# Swapping side chains on a minibinder for ribosome-binding factor A

The starting design is a helical minibinder of 94 residues, modelled against ribosome-binding factor A from Alphaproteobacteria. All structures here are computed, and all binding outcomes are predictions drawn from them, not measurements.

Target: MVNNFDYKINSKSKNNSTKSQRQLRVGEELRHLISNALLRESFYDQIIENNTITVTEVNVSPDLKNAKVYIMPLGGENKLEVLDSLNKSNGRIKKLISSNINLRQIPKLQFKIDETFEYAKKIENILQKIKK

Starting design: DDEDEDEQIRRLTKRDKRRVYAELEEDLEGFSPFQQFLLGRLFDIMFQFNGRQLRRADRVFRRLLKKAKTRQRRRFLRMLLLIVRQMLRALRRQ

The predicted pose of the binder on its target:
């Protein structure tokens, strides 16, 4: 039985915050479920179907009622179109994941572009030039 | 002059790497696993830097931070600055 919490914690004492652990656990569970839905289900939306979309992080509010879902289309193309299509498909995504999540109510999803990978790559290039 | 030349010669050791990571571990826990992976890659590159290169990285990150348009970018850059500054501190302690 392996979960995100055990994988992430290396041997240091962790913050003893049940709220923080619950937010992190719910966020990781949502990330997994949304990722699977985007990969395995039909959305009848050419933008979603024609793009490989990575869900990189799900930030859940403290009250568990809202979730920011960060996504990254493969190759960085069609970001705004993918974002728009995902937000329009919100209801279907919630339906697809609803049977697999142990919550009374699924948080309201808001999709956002995750810029971290592209930004990290830009910084890596700069660091390689400094390295020379 | 002499301090600047020393920073070109000195390198971080494996013990320095463990110390810097331990000092930053709590700060890193606030980032997603994906972000931690990316920060780790950049950490490994900068770990090979001498003091002059680390100071150059610090100046670049400060400049980028002034231009950063999103909270996500600013948070990422602030963590990079913390990493660089802990590495510089480790070099000076040698």
């Amino acid at each position: 039985m392996v979960n995100n919490f055990d994988y992430k914690i290396n041997s240091k004492s962790k913050n003893n915050s049940t709220k923080s652990q619950r937010q992190l656990r719910v966020g990781e569970e949502l990330r997994h479920l949304i990722s699977n839905a985007l990969l395995r289900e039909s959305f009848y939306d050419q933008i979603i179907e024609n793009n490989t979309i990575t869900v990189t992080e799900v930030n859940v509010s403290p009250d568990l009622k809202n979730a920011k879902v960060y996504i990254m289309p493969l190759g960085g193309e069609n970001k705004l179109e993918v974002l728009d299509s995902l937000n329009k498909s919100n209801g279907r995504i919630k339906k697809l994941i609803s049977s697999n999540i142990n919550l009374r109510q699924i948080p309201k999803l808001q999709f956002k572009i995750d810029e971290t990978f592209e930004y990290a790559k830009k910084i890596e290039n700069i660091l390689q030039k400094i390295k020379k | 002059d002499d301090e600047d030349e020393d920073e070109q010669i000195r390198r971080l050791t494996k013990r320095d790497k463990r110390r810097v990571y331990a000092e930053l571990e709590e700060d890193l826990e606030g980032f997603s696993p994906f972000q931690q992976f990316l920060l780790g890659r950049l950490f490994d590159i900068m770990f090979q830097f001498n003091g002059r290169q680390l100071r150059r990285a610090d100046r670049v990150f400060r400049r980028l931070l002034k231009k950063a348009k999103t909270r996500q970018r600013r948070r990422f850059l602030r963590m990079l600055l913390l990493i660089v500054r802990q590495m510089l501190r480790a070099l000076r302690r040698q």

Binder helices 3, 4 and 5 gather around the target's C-terminal helix. Binder L38, L42, I45, M46, F49, F61, F76, L77 and L80 cover a largely nonpolar stretch that includes target F117, Y119, A120, I123, L127 and I130. At one end, binder F34 and Q72 reach the target's strands. At the other, binder Q53 hydrogen-bonds to the backbone of target I130 and K131. Binder R41 and R73 form salt bridges with target E124 and E115, respectively.

Each mutant is built on and compared with the parent sequence, meaning the best design so far. Swaps always refer to binder positions.

## E29→R/R71→E

Problem: What follows from reversing one charge in helix 2 and another in helix 5?

Solution: E29→R/R71→E is computed to be favorable. Neither original residue has a steady target contact. R29 now grazes target N10 and S13, while E71 has no lasting partner in this model. Longer-range electrostatics may contribute, but neither swap can be credited alone. Both are carried forward.

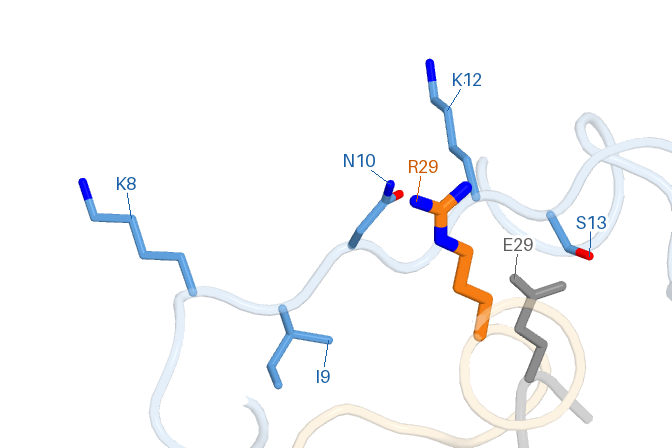
E29→R near target N10 and S13, with the old side chain gray, the new one orange and target residues blue. Each close-up shows one of several predicted models, with close polar atoms joined by dashes; some don't hold up in repeat predictions, and the text doesn't count them.

## R73→I

Problem: How does a branched hydrocarbon compare with this helix 5 arginine?

Solution: R73→I is predicted to be neutral. Arginine pairs with target E115 and lies against target Y119, whereas isoleucine packs against both and target T116. The pose shifts, and binder F76 loses target I123. The new packing may offset the lost salt bridge. The parent sequence stays.

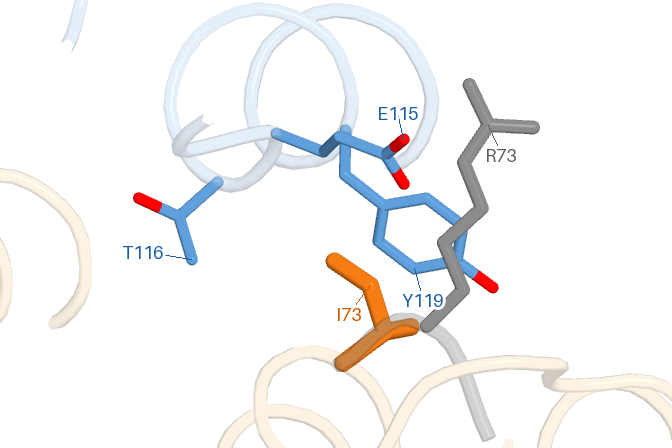
R73→I beside target E115, T116 and Y119.

## T70→R

Problem: What does a positive charge do in the loop before helix 5?

Solution: With T70→R, the modelled interaction is about as strong as before. A hydrogen bond to target E115 becomes a salt bridge with some packing, and the binder shifts. One polar link apparently substitutes for another, and the swap is not kept.

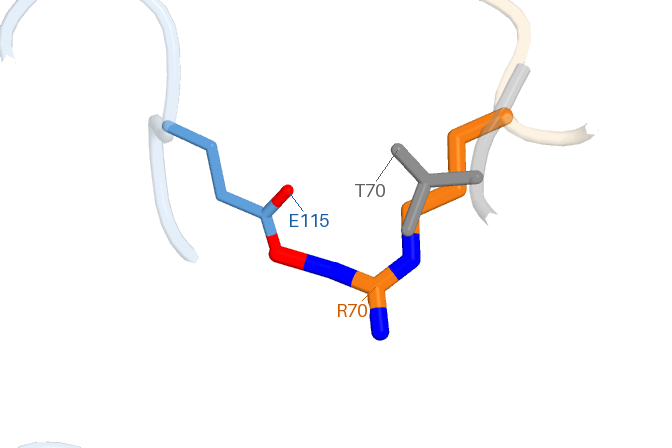
T70→R next to target E115.

## F34→S

Problem: What happens when a helix 3 ring gives way to a small polar group?

Solution: F34→S is neither favored nor disfavored by the calculation. Phenylalanine rests on target T56, M72 and F117, and serine holds none of these contacts. The binder repositions and its Q35 gains a hydrogen bond to target T116, which may compensate. The parent sequence keeps F34.

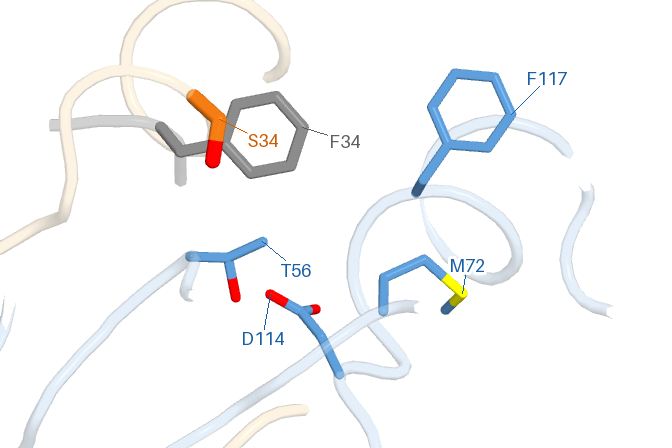
F34→S with target T56, M72 and F117.

## F34→Y/R75→Y

Problem: How do tyrosines fare at these sites in helices 3 and 5?

Solution: F34→Y/R75→Y is predicted to be neutral and is set aside. In a shifted pose, Y34 retains only target F117. Y75 brushes target N16 and removes a positive charge from beside target K19. Reduced packing and reduced repulsion could cancel, or both could matter little.

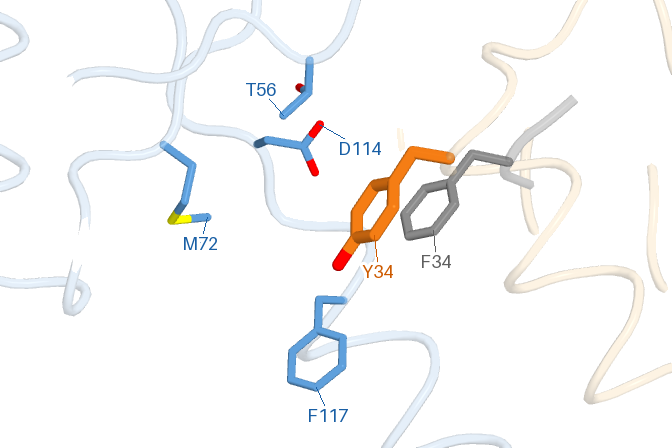
F34→Y facing target T56, M72 and F117.

## A57→S/R78→A

Problem: What comes of adding a hydroxyl in helix 4 and trimming an arginine in helix 5?

Solution: A57→S/R78→A is predicted to stabilize the complex. Position 57 only skims target L127 and I130 before and after, and position 78 has no steady contact either way. Elsewhere, binder S32 gains a hydrogen bond to the backbone of target T56. Contacts at the swapped sites do not explain the gain. Both swaps join the parent sequence.

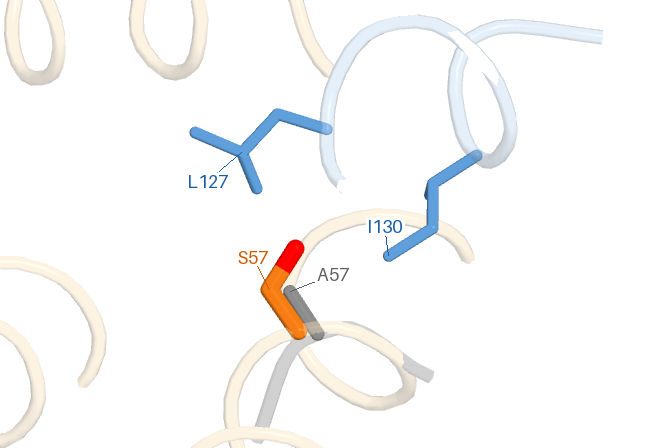
A57→S near target L127 and I130.

## A22→L/L64→W

Problem: What is the effect of larger nonpolar side chains in helices 2 and 4?

Solution: The calculation disfavors A22→L/L64→W, so it is dropped. Position 22 stays out of contact. L64 lightly meets target Y119 and I126, while tryptophan presses against both, plus target K122 and I123. However, binder T70 loses its hydrogen bond and packing with target E115. The bulky ring may gain its contacts at a neighbor's expense.

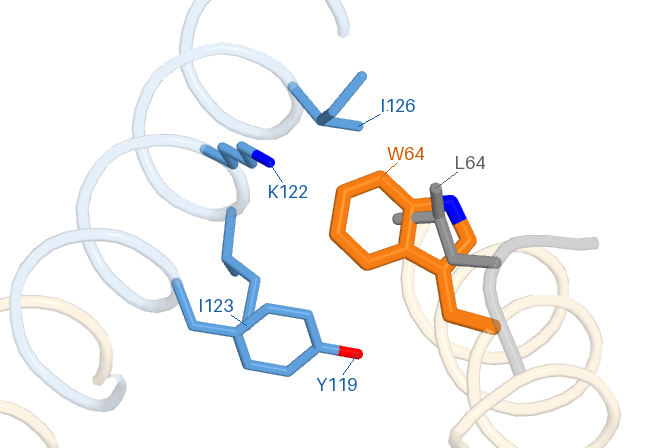
L64→W among target Y119, K122, I123 and I126.

## K17→M/F76→Y

Problem: How does methionine in helix 2 combine with a hydroxyl on a helix 5 ring?

Solution: K17→M/F76→Y is predicted to be deleterious and is not kept. Neither residue at 17 engages the target. Y76 keeps phenylalanine's contacts with target T116, A120 and I123, but binder Q72 loses its hydrogen bond to target D114. Placing a hydroxyl in mostly nonpolar surroundings is a plausible cost, though this mutant does not isolate it.

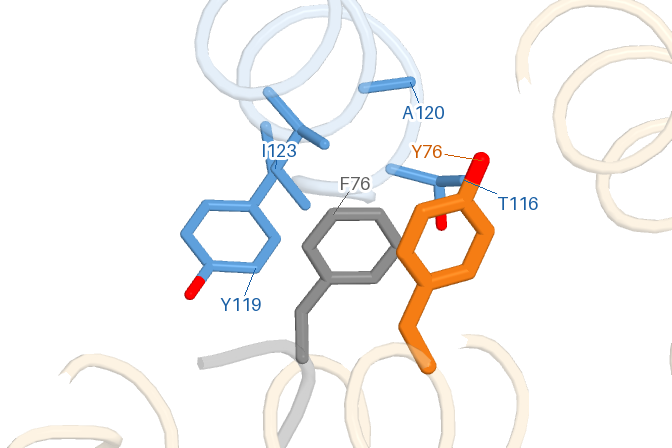
F76→Y against target T116, A120 and I123.

## A22→D/Q53→L

Problem: What results from an acid in helix 2 and a leucine in helix 4?

Solution: The modelled interaction gets weaker with A22→D/Q53→L. Position 22 again has no partner. Leucine still touches target I130 but cannot reproduce glutamine's hydrogen bonds to the target backbone, a likely cause. Binder S32, L42 and F49 also lose contacts with target T56, L127 and I130, respectively. The parent sequence stands.

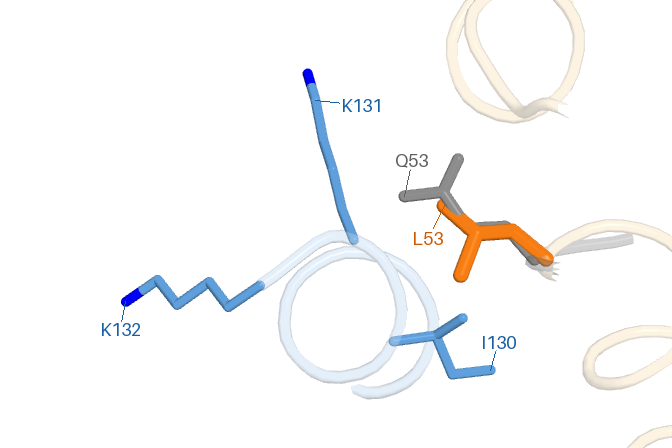
Q53→L beside target I130, K131 and K132.

## R73→L

Problem: Does leucine behave like isoleucine at this helix 5 position?

Solution: R73→L is computed to be unfavorable and is discarded. Like isoleucine, it trades the salt bridge for packing against target E115, T116 and Y119, so lost charge alone cannot explain the result. Here the pose shifts and binder T70 lets go of target E115, while binder V60 and Q72 gain packing on target I126 and T116. Side-chain shape, acting on the nearby loop, may make the difference.

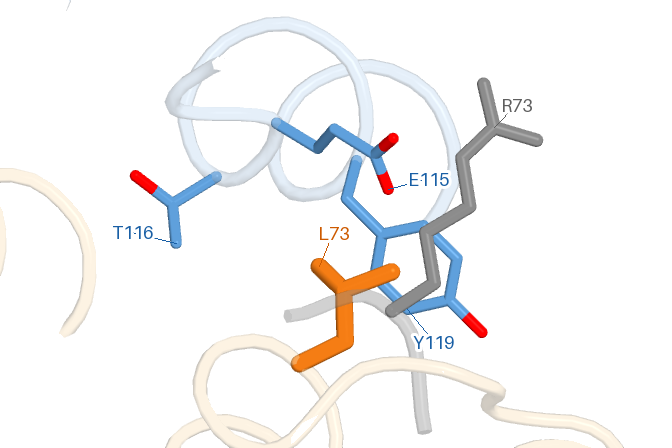
R73→L with target E115, T116 and Y119.

## E26→Q/R56→Y

Problem: What happens when helices 2 and 4 each give up a charge?

Solution: E26→Q/R56→Y is predicted to destabilize the complex. E26 has glancing contacts with target K12, S13 and N15 that glutamine lacks, while tyrosine lies on target I130 as arginine does. Weaker attraction to target K12 is possible, but the contacts explain little. Neither swap is retained.

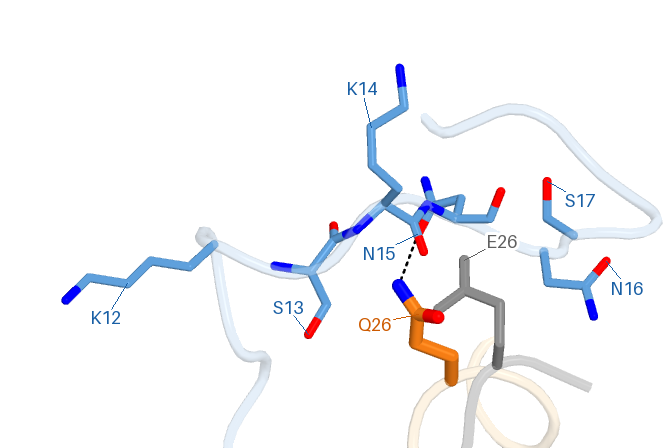
E26→Q near target K12, S13 and N15.

## I45→R/F76→Y

Problem: How does arginine in helix 3 fare alongside tyrosine in helix 5?

Solution: I45→R/F76→Y is disfavored by the calculation and left behind. I45 packs against target E124 and L127, but arginine keeps only the latter and forms no salt bridge. Y76 exchanges target I123 for Y119, and binder S32 and Q53 lose backbone hydrogen bonds to target T56 and I130. Both mutants containing Y76 fall short, which suggests, without proving, that phenylalanine suits this site better.

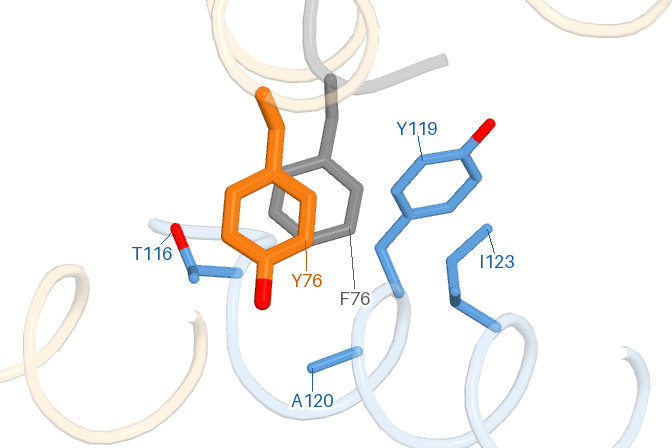
F76→Y amid target T116, Y119, A120 and I123.

## Q35→M

Problem: What does exchanging an amide for a thioether do in helix 3?

Solution: Q35→M is predicted to be deleterious. In the parent sequence, glutamine hydrogen-bonds to target E57. Methionine instead leans on target T116, and binder Q72 adds packing against target D114. That packing seems a poor substitute for giving the carboxylate a hydrogen-bond donor, and Q35 stays.

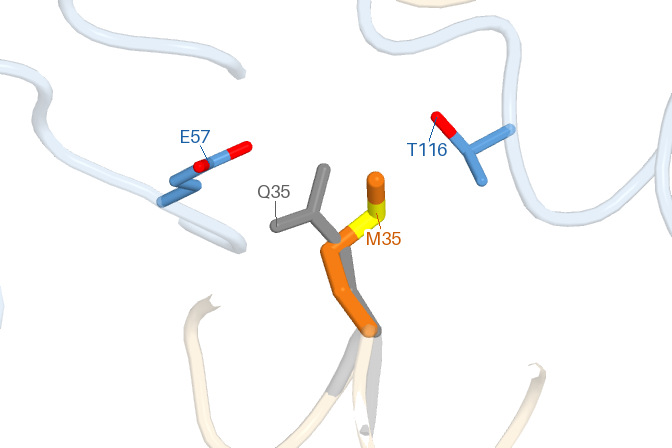
Q35→M with target E57 and T116.

## G30→Q

Problem: What follows when a helix 2 glycine acquires a polar side chain?

Solution: G30→Q makes the modelled interaction stronger. Glycine scarcely reaches target K19 and L24, whereas glutamine packs against target T18 and K19 and hydrogen-bonds to the latter's backbone. The pose adjusts, bringing binder Q72 against target T116. The new hold on a target loop probably helps, as may glutamine's greater helix propensity. Q30 enters the parent sequence.

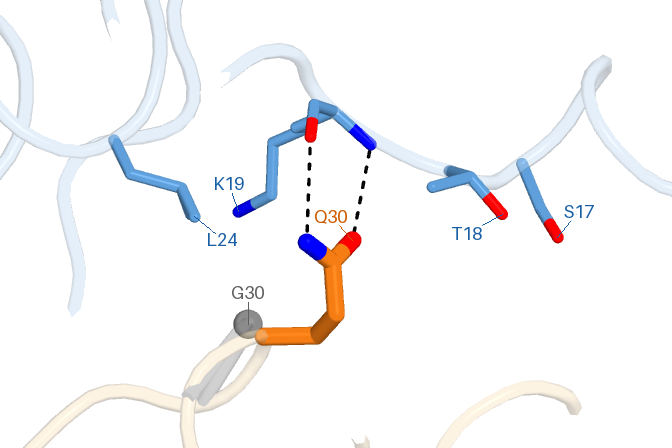
G30→Q near target T18, K19 and L24, with the old binder laid onto the new pose.

## V60→D/Q72→N

Problem: What comes of an acid in helix 4 and a shorter amide in helix 5?

Solution: V60→D/Q72→N is computed to be strongly unfavorable and is rejected. Binder Q72 hydrogen-bonds to target E57, D114 and the E115 backbone, and packs against target Y70 and T116. Asparagine keeps only the contact with target Y70. D60 puts a charge against target I126, which valine only grazes. Binder S32, P33 and Q35 also lose contacts, although binder Q48 gains a hydrogen bond to target K131. Both shortened reach and misplaced charge could contribute.

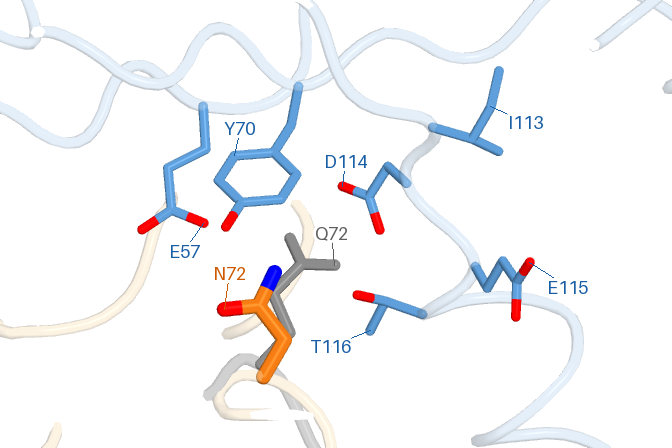
Q72→N among target E57, Y70, D114, E115 and T116.

## Q53→M/L82→W

Problem: How do methionine in helix 4 and tryptophan in helix 5 perform together?

Solution: Q53→M/L82→W is predicted to destabilize the complex greatly. In the parent sequence, which is retained, Q53 bonds to the backbone of target I130 and K131, and L82 rests on target F5. The mutant cannot be placed reliably, so lost hydrogen bonds and crowding by tryptophan are only possible explanations.

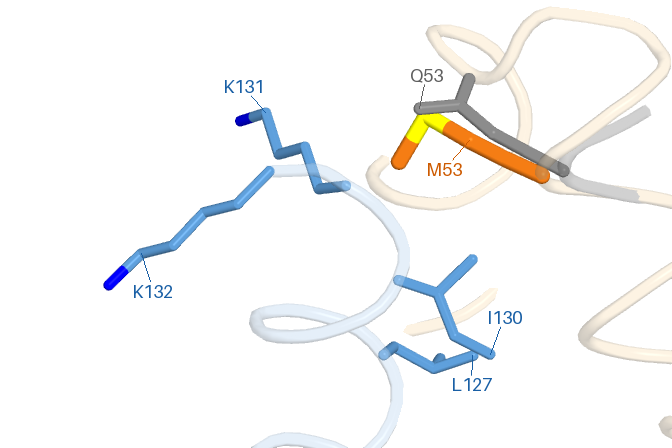
Q53→M near target I130 and K131, with the mutant laid onto the parent's pose.

## F49→D/L77→K

Problem: What happens when charges replace nonpolar residues in helix 5 and the loop after helix 3?

Solution: The calculation heavily disfavors F49→D/L77→K. F49 covers target L127, I130 and K131, and L77 meets target Y119. No trustworthy arrangement emerges for the mutant, but charged groups would presumably pay to shed water against these surfaces. Neither swap is kept.

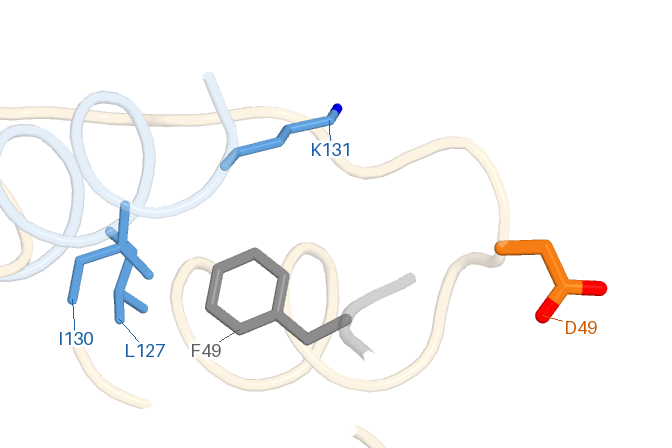
F49→D by target L127, I130 and K131, with the mutant laid onto the parent's pose.

## F49→W/R56→L

Problem: What about a larger ring in that loop, together with leucine in helix 4?

Solution: The modelled interaction gets far weaker with F49→W/R56→L. Both original residues touch target I130, and the mutant's position is too uncertain to assign new contacts. Tryptophan may be too large for the site, though losing R56 could also matter. The parent sequence is unchanged.

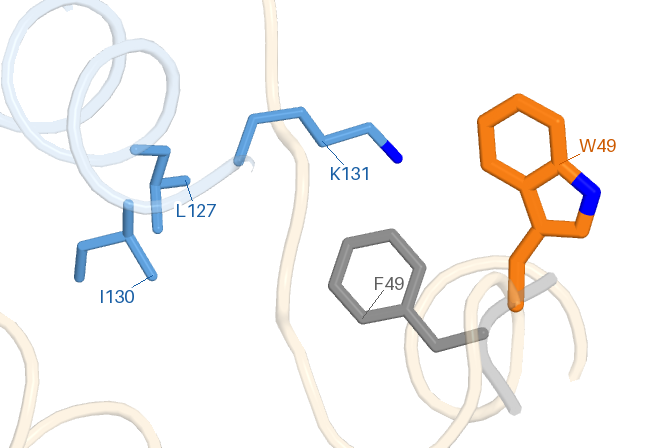
F49→W with target L127, I130 and K131.

## T70→I/L80→I

Problem: How do isoleucines fare in helix 5 and the loop before it?

Solution: T70→I/L80→I is computed to be unfavorable and is not adopted. I70 still touches target E115 but lacks threonine's hydrogen bond, while I80 meets target I123 as leucine does. Binder Q35 loses packing on target E57, and binder Q53 and E71 lose hydrogen bonds to target I130 and N59. Since arginine is tolerated at 70, a polar partner for target E115 may be what counts, although the swap at 80 could share the blame.

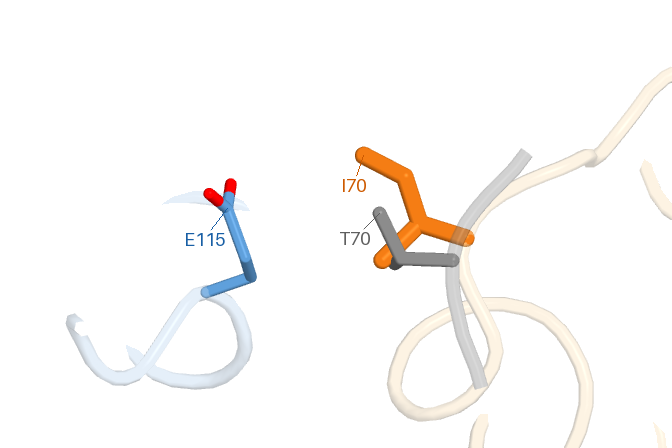
T70→I beside target E115.

## E29→R/G30→Q/A57→S/R71→E/R78→A

The best design carries these five swaps, and the calculation favors it by a wide margin over the start.

Final design: DDEDEDEQIRRLTKRDKRRVYAELEEDLRQFSPFQQFLLGRLFDIMFQFNGRQLRRSDRVFRRLLKKAKTEQRRRFLAMLLLIVRQMLRALRRQ

Its interface is confidently predicted. The original nonpolar core remains, and Q30 holds the target loop at T18 and K19. Binder E71, initially without a partner, now hydrogen-bonds to target N59 and forms a salt bridge with target K68.

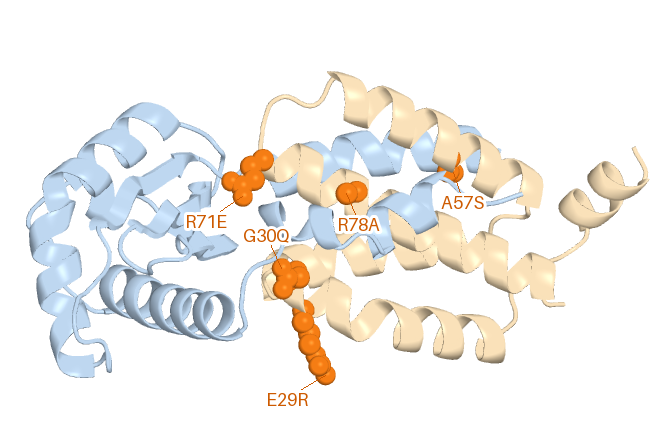
The final complex, with the target pale blue, the binder pale orange and side chains that differ from the start as orange spheres.

## What this target wants from a binder

The predictions favor a nonpolar face along the target's C-terminal helix, supplied by binder L38, L42, I45, M46, F49, F61, F76, L77 and L80. Around it, they favor glutamines at 30, 35, 53 and 72, which reach target backbone groups and carboxylates, and a hydrogen-bond donor at 70. Position 34 tolerates serine or tyrosine, while 73 accepts isoleucine but not leucine.

The calculations argue against adding charges or hydroxyls to the core, placing tryptophan at 49, 64 or 82, shortening Q72, and trading the glutamines' hydrogen bonds for nonpolar packing. Most of these warnings come from paired swaps, so they describe patterns more firmly than individual causes. Extra contact at one site is not reliably favored when hydrogen bonds are lost elsewhere.